The binder, a nanobody, covered a largely helical surface of a DUF2384 domain-containing protein from Rhodocytophaga. Two stretches of the target chain, one past its middle and one at its C-terminus, formed this patch of aromatic, aliphatic and charged residues. Every structure was predicted and every statement about binding was inferred from those predictions; nothing was measured.

Target sequence: MLYNSVIDMLGAQVGIQKKALYHLAEQMSFSLKDVTTFLSLTIPVSADEELLDYSTSERVIKTAELYQKGFEVFGEQKFKLWMNTPSKALGGKKPIQLLNTTKGVEYVLDEVIRIEHGIFA

Starting nanobody: QVQLVESGGGLVQAGGSLRLSCAASGFTTDDLQFYWYRQAPGKEREWVAAIDLTDGDTRYADSVKGRFTISRDNAKNTVYLQMNSLKPEDTAVYYCNVLEWLGGQPRGNYWGQGTQVTVSA

This is the structural model for those sequences.
Amino acid sequence: MLYNSVIDMLGAQVGIQKKALYHLAEQMSFSLKDVTTFLSLTIPVSADEELLDYSTSERVIKTAELYQKGFEVFGEQKFKLWMNTPSKALGGKKPIQLLNTTKGVEYVLDEVIRIEHGIFA
Amino acid sequence: QVQLVESGGGLVQAGGSLRLSCAASGFTTDDLQFYWYRQAPGKEREWVAAIDLTDGDTRYADSVKGRFTISRDNAKNTVYLQMNSLKPEDTAVYYCNVLEWLGGQPRGNYWGQGTQVTVSA
Repeated sequence: MLYNSVIDMLGAQVGIQKKALYHLAEQMSFSLKDVTTFLSLTIPVSADEELLDYSTSERVIKTAELYQKGFEVFGEQKFKLWMNTPSKALGGKKPIQLLNTTKGVEYVLDEVIRIEHGIFA
Repeated sequence: QVQLVESGGGLVQAGGSLRLSCAASGFTTDDLQFYWYRQAPGKEREWVAAIDLTDGDTRYADSVKGRFTISRDNAKNTVYLQMNSLKPEDTAVYYCNVLEWLGGQPRGNYWGQGTQVTVSA
């Protein structure tokens, strides 16, 4: 909601502000340190209003999209549990382990959408 | 085997009410999430409401908030959609959908055959 509105407005071809990491951490219910670990980010020592680079911004945006969709489809508690449960569809990995690349985030989001539409393969 | 039986559709004037039912049986777990979807002619199927039977969590699409209520019969796997203040835009085939879980993993996704709701101006 709040973070999603900011992402929609700011995220197209431009980096997003560092403070977006705090909003993502709140959405995920993790500390900033945990989020940066999951997404494999270096924690910057910069002002909260400074822009993250494009690659980092893209991964943050995609992760926020994943959590919004997962909360919609599974509900908050079930989605968080699913993210931390090894999945055969994801090669035996926990979904949260795939957030370290943008491709991995996309794979997890695609799996949520497949489950939503009843495609279990 | 899983069975979903939808009922309660019909023709109603704008401003009226209908109550849909979805009776489900044949599941091997008690961890079920029920969904209502609808599909109007020439449009994509869209999500309407959801209830998680383990904790009673409910979610609604913005277009129906305040008008529709999803609920359950605690004695059996039957879920209702109470639709109030109906508008012609609510005209659609309404589908019951169930996502069955085992622990943190989706086990199966099942669809009913649909029940027609027609709202005349």

Residues were numbered sequentially along each chain, without an antibody numbering scheme. Each variant carried one replacement in the binder and was compared with the working design, the best up to that point.

The first variant carried p.Trp101Gln in CDR3, where the tryptophan had packed against target Phe74, Lys78 and Trp82. Relative to the working design, predicted binding deteriorated sharply. No reliable pose emerged, probably because a small polar amide could not replace the broad indole against two aromatic rings and the aliphatic stem of a lysine.

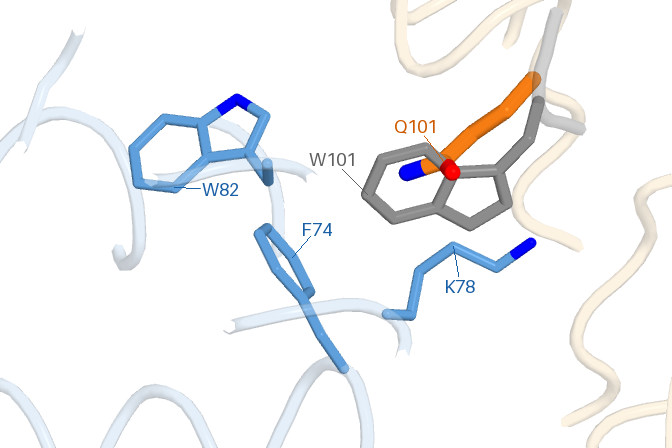
p.Trp101Gln laid onto the earlier pose beside Phe74, Lys78 and Trp82, with the old side chain gray, the new one orange and target residues blue. These views use one predicted model apiece and draw its polar contacts as dashes; the text goes by what most predictions agree on, which may be fewer bonds.

The replacement p.Trp101Thr put a short, branched side chain opposite the same three target residues. It greatly weakened predicted affinity. The binder again could not be placed with confidence, and threonine presumably had too little reach to cover the surface the indole had occupied.

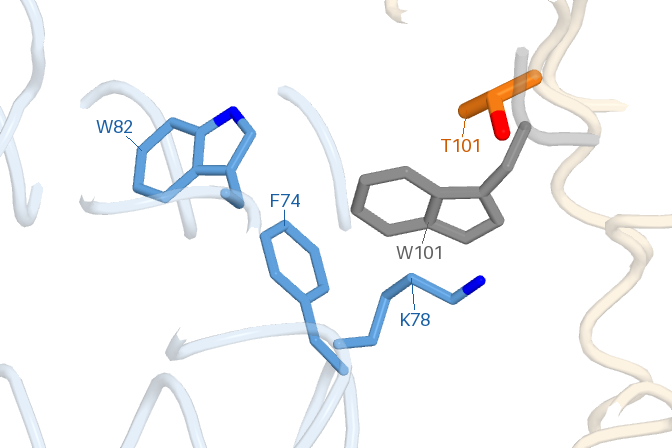
p.Trp101Thr laid onto the earlier pose, with target Phe74, Lys78 and Trp82.

Further along CDR3, p.Asn109Leu replaced an asparagine that hydrogen-bonded to the backbone of target Ile115 and Glu116 and lay against Gly118 and Phe120. Compared with the working design, it produced roughly equivalent predicted binding. Leucine kept the packing but not the hydrogen bonds, while binder Asp52 gained a salt bridge to target Lys78. The gain may have offset the loss, or the hydrogen bonds may have contributed little. Asn109 was retained.

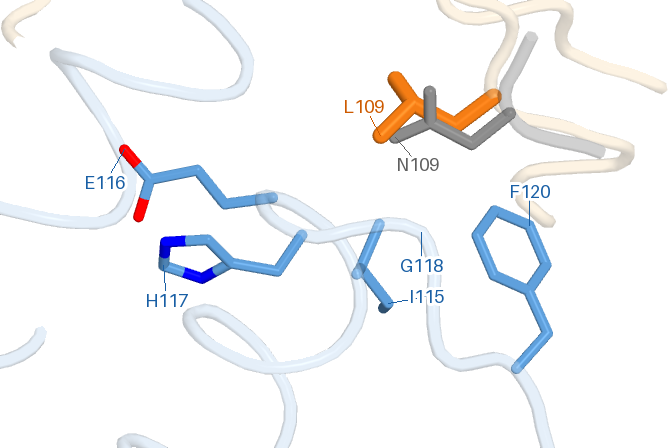
p.Asn109Leu beside the target stretch from Ile115 to Gly118, and Phe120.

In p.Pro106Phe, an aromatic ring took the place of a CDR3 proline that rested on target Ile115 and Phe120. Modelled binding deteriorated severely, and no dependable pose was obtained. Although phenylalanine was hydrophobic like the surface beneath it, it may have been too bulky, and it lacked proline's restraint on the loop backbone.

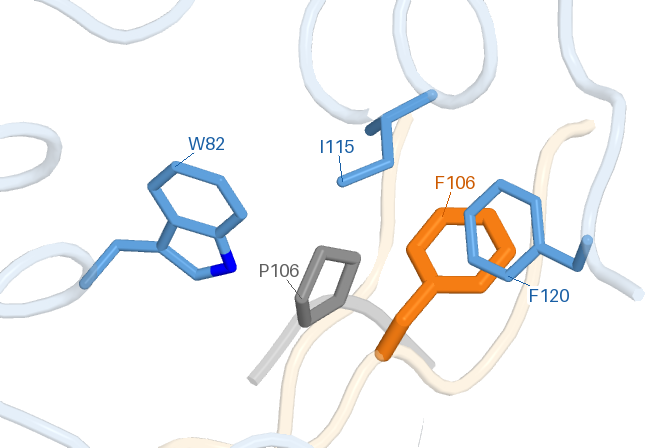
p.Pro106Phe laid onto the earlier pose, with target Trp82, Ile115 and Phe120.

The replacement p.Gly104Arg added a long, charged side chain at a CDR3 position that had only grazed target Leu81, Trp82 and Thr85. Predicted affinity weakened greatly, and the complex had no well-defined arrangement. Glycine may have been needed because space was tight, or because the loop turned in a way that other residues disfavor.

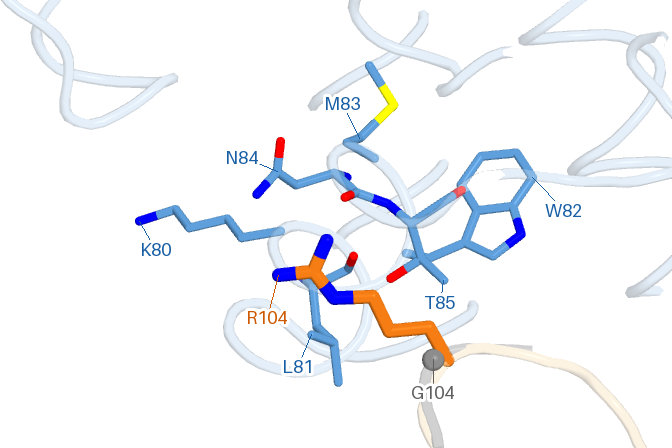
p.Gly104Arg laid onto the earlier pose, with the target stretch from Lys80 to Thr85.

In CDR1, p.Tyr35Gly removed a side chain that had hydrogen-bonded to the backbone of target Val73. The variant produced tighter predicted binding and became the working design. Gly35 made no lasting contact, but the interface adjusted around it: binder Tyr37 packed against target Glu116, Arg59 packed against Glu72, and Asp52 paired with Lys78. Binder Trp101 lost its contact with Trp82, and Gln105 its hydrogen bond to the Pro86 backbone. Removing the bulky ring plausibly let the neighboring face of the nanobody settle better onto the target.

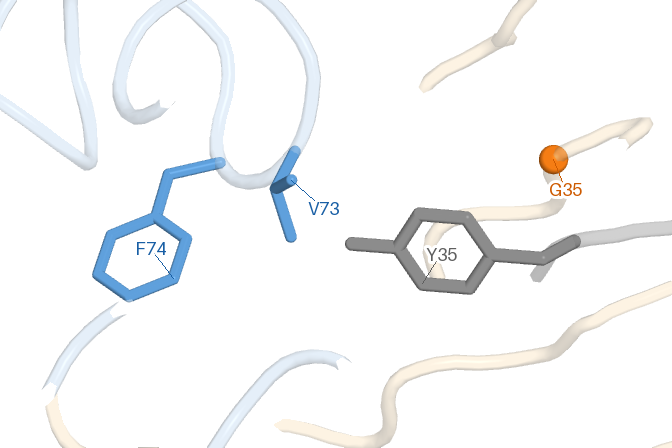
p.Tyr35Gly with target Val73 and Phe74.

On this new background, p.Arg59Glu reversed a charge in CDR2. The arginine had hydrogen-bonded to the backbone of target Phe71, Glu72 and Val73 and packed against Glu72 and Gly75. Relative to the working design, predicted binding deteriorated sharply. Glu59 lay near the like-charged target Glu76, and the pose shifted. Binder Gln33 lost its hydrogen bond to Phe74, while Tyr37 and Leu99 lost their packing on Glu116 and Ile115, respectively. Arginine probably suited this helix end because it could donate hydrogen bonds to several backbone carbonyls, whereas glutamate could donate none and added repulsion.

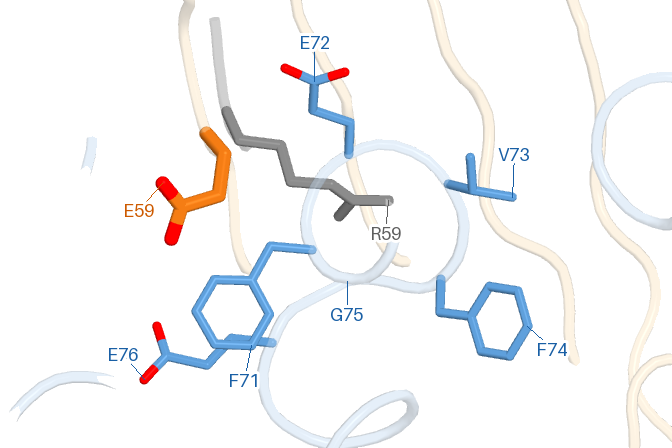
p.Arg59Glu with the target stretch from Phe71 to Glu76.

The next variant, p.Trp101Arg, replaced the tryptophan that now contacted target Phe74 and Lys78. It greatly weakened computed affinity and yielded no trustworthy pose. Arginine offered length but not the broad nonpolar face of an indole, and its charge may have been unfavorable beside Lys78.

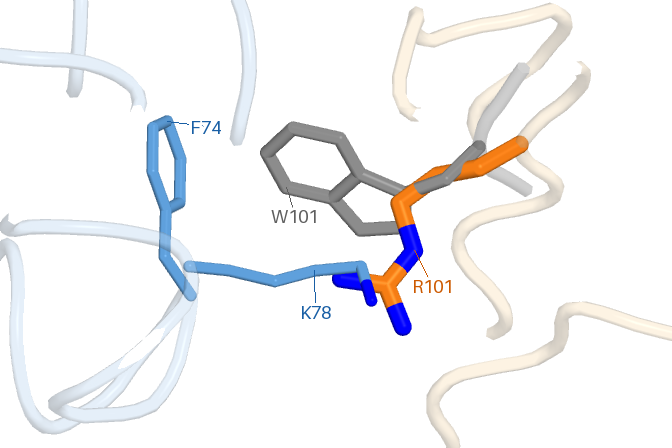
p.Trp101Arg laid onto the earlier pose, with target Phe74 and Lys78.

With p.Pro106Arg, the proline lying on target Ile115 and Phe120 gave way to a flexible, charged residue. The variant produced looser predicted binding. Arg106 still touched Ile115, but both it and binder Asn109 lost Phe120, and the salt bridge from Asp52 to target Lys78 disappeared. New contacts from binder Trp101 to Trp82, the Gly103 backbone to Lys78, and Gln105 to the Pro86 backbone did not compensate. Together with the phenylalanine result, this suggested that the position favored a compact, rigid residue.

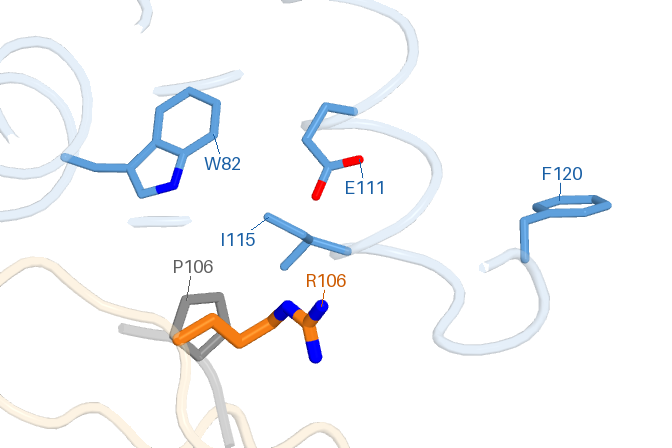
p.Pro106Arg with target Trp82, Glu111, Ile115 and Phe120.

The replacement p.Arg59Tyr exchanged the arginine that engaged the target backbone from Phe71 to Val73 for an uncharged aromatic residue. Predicted binding deteriorated greatly, leaving the binder without a credible placement. Because tyrosine brought no negative charge, repulsion could not account for both results at this position. The loss of arginine's multiple hydrogen-bond donors was the likelier common cause.

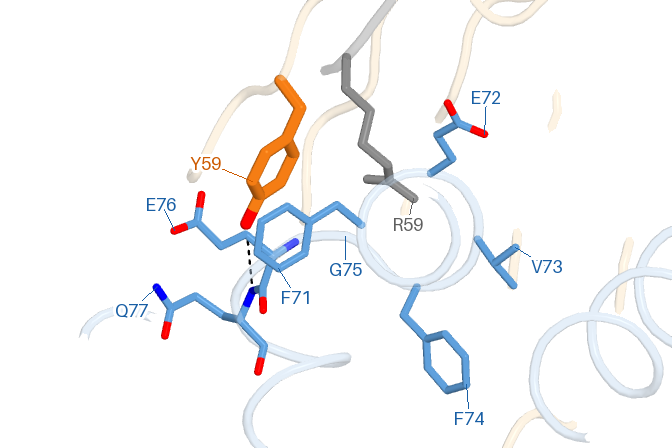
p.Arg59Tyr with the target stretch from Phe71 to Gln77.

In p.Trp101Glu, an acidic side chain replaced the indole against target Phe74 and Lys78. Expected affinity weakened severely, and no pose could be assigned with confidence. Glutamate could in principle have paired with the lysine, but it fared like glutamine, threonine and arginine, implying that aromatic packing mattered more here than charge.

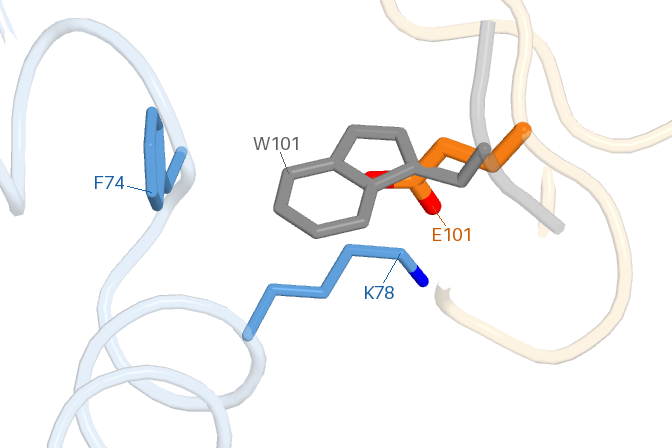
p.Trp101Glu laid onto the earlier pose, with target Phe74 and Lys78.

The replacement p.Leu99Tyr enlarged a CDR3 residue that packed against target Phe74 and Ile115. Compared with the working design, it produced looser modelled binding. Tyr99 instead lay against Val73 and Glu116 and hydrogen-bonded to the Glu116 backbone. Binder Gln33 moved its backbone-directed hydrogen bond from Phe74 to Val73, and Arg59 stopped packing against Glu72. The larger ring apparently did not fit where leucine had bridged the two target stretches.

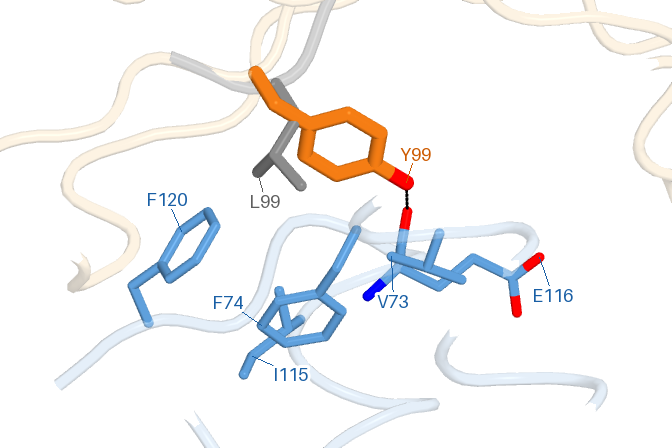
p.Leu99Tyr with target Val73, Phe74, Ile115, Glu116 and Phe120.

Also in CDR3, p.Arg107Leu replaced an arginine that made only glancing contact with target Phe120. Predicted binding improved, and the variant became the working design, now carrying both Gly35 and Leu107. Leucine likewise only brushed Phe120. Elsewhere, binder Trp101 regained Trp82, the Gly103 backbone hydrogen-bonded to Lys78, and Gln105 regained the Pro86 backbone, while Asp52 lost Lys78 and Asn109 lost Gly118. An indirect effect on loop seating was possible, but the same three gains had accompanied p.Pro106Arg, so the contacts did not fully explain the result.

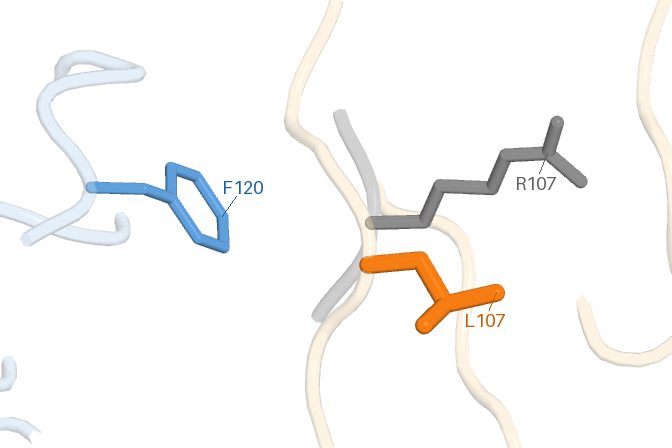
p.Arg107Leu with target Phe120.

In CDR1, p.Asp31Asn neutralized an aspartate that formed a salt bridge with target Lys78. It left predicted affinity essentially as it was. Asn31 hydrogen-bonded to the lysine and binder Asp52 took over the salt bridge, while the Gly103 backbone lost its bond to the same residue. Lys78 thus seemed able to accept alternative partners. Asp31 was retained.

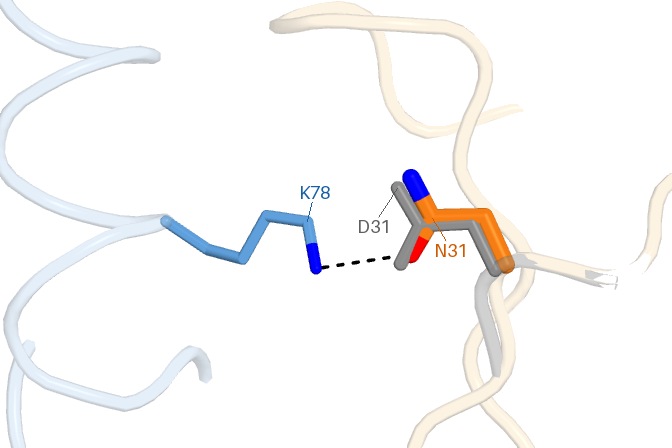
p.Asp31Asn with target Lys78.

The replacement p.Leu53Arg altered a CDR2 residue that had no persistent contact with the target. It produced about equivalent predicted binding. Arg53 made no lasting contact either, consistent with a position outside the interface, and Leu53 was kept.

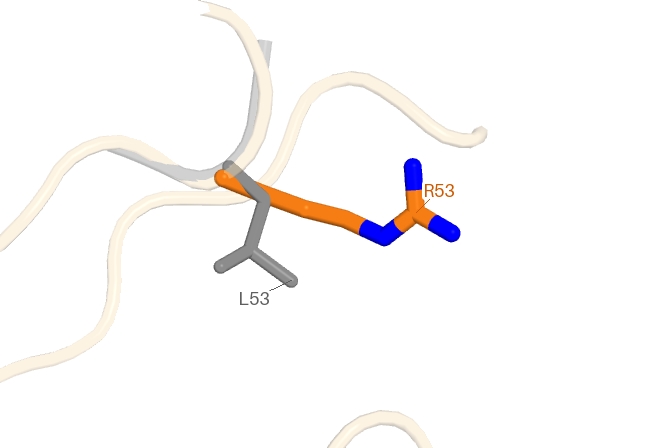
p.Leu53Arg, with no target residue close enough to be drawn.

The best design overall combined p.Tyr35Gly and p.Arg107Leu. It was predicted to bind far better than the starting nanobody, although its modelled interface was only moderately certain.

Final nanobody: QVQLVESGGGLVQAGGSLRLSCAASGFTTDDLQFGWYRQAPGKEREWVAAIDLTDGDTRYADSVKGRFTISRDNAKNTVYLQMNSLKPEDTAVYYCNVLEWLGGQPLGNYWGQGTQVTVSA

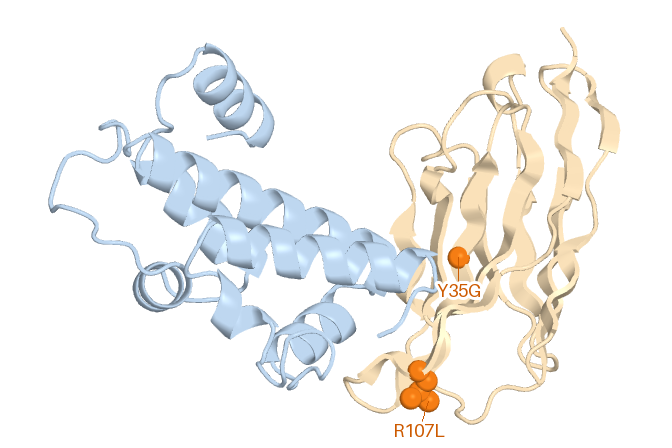
The final complex, with the target pale blue, the binder pale orange and the side chains that differ from the start as orange spheres.

For this target, the predictions favored a hydrophobic CDR3 core: tryptophan at binder position 101 against target Phe74, Lys78 and Trp82, leucine at 99 between Phe74 and Ile115, and proline at 106 on Trp82, Ile115 and Phe120. They also favored arginine at 59 to hydrogen-bond with the target backbone around Phe71 and Glu72. Supporting contacts, not tested by replacement, ran from binder Gln33 to Phe74, Tyr37 to Glu116, Trp47 to Glu72, and Gln105 to Thr85 and Pro86. Glycine was preferred to tyrosine at 35 and leucine to arginine at 107, though neither made substantial contact. Position 31 accepted an acid or its amide opposite Lys78, and positions 53 and 109 each tolerated the one alternative tried. The predictions disfavored polar or charged residues in place of Trp101, larger side chains at 99, 104 and 106, and the exchange of Arg59 for an acidic or aromatic residue.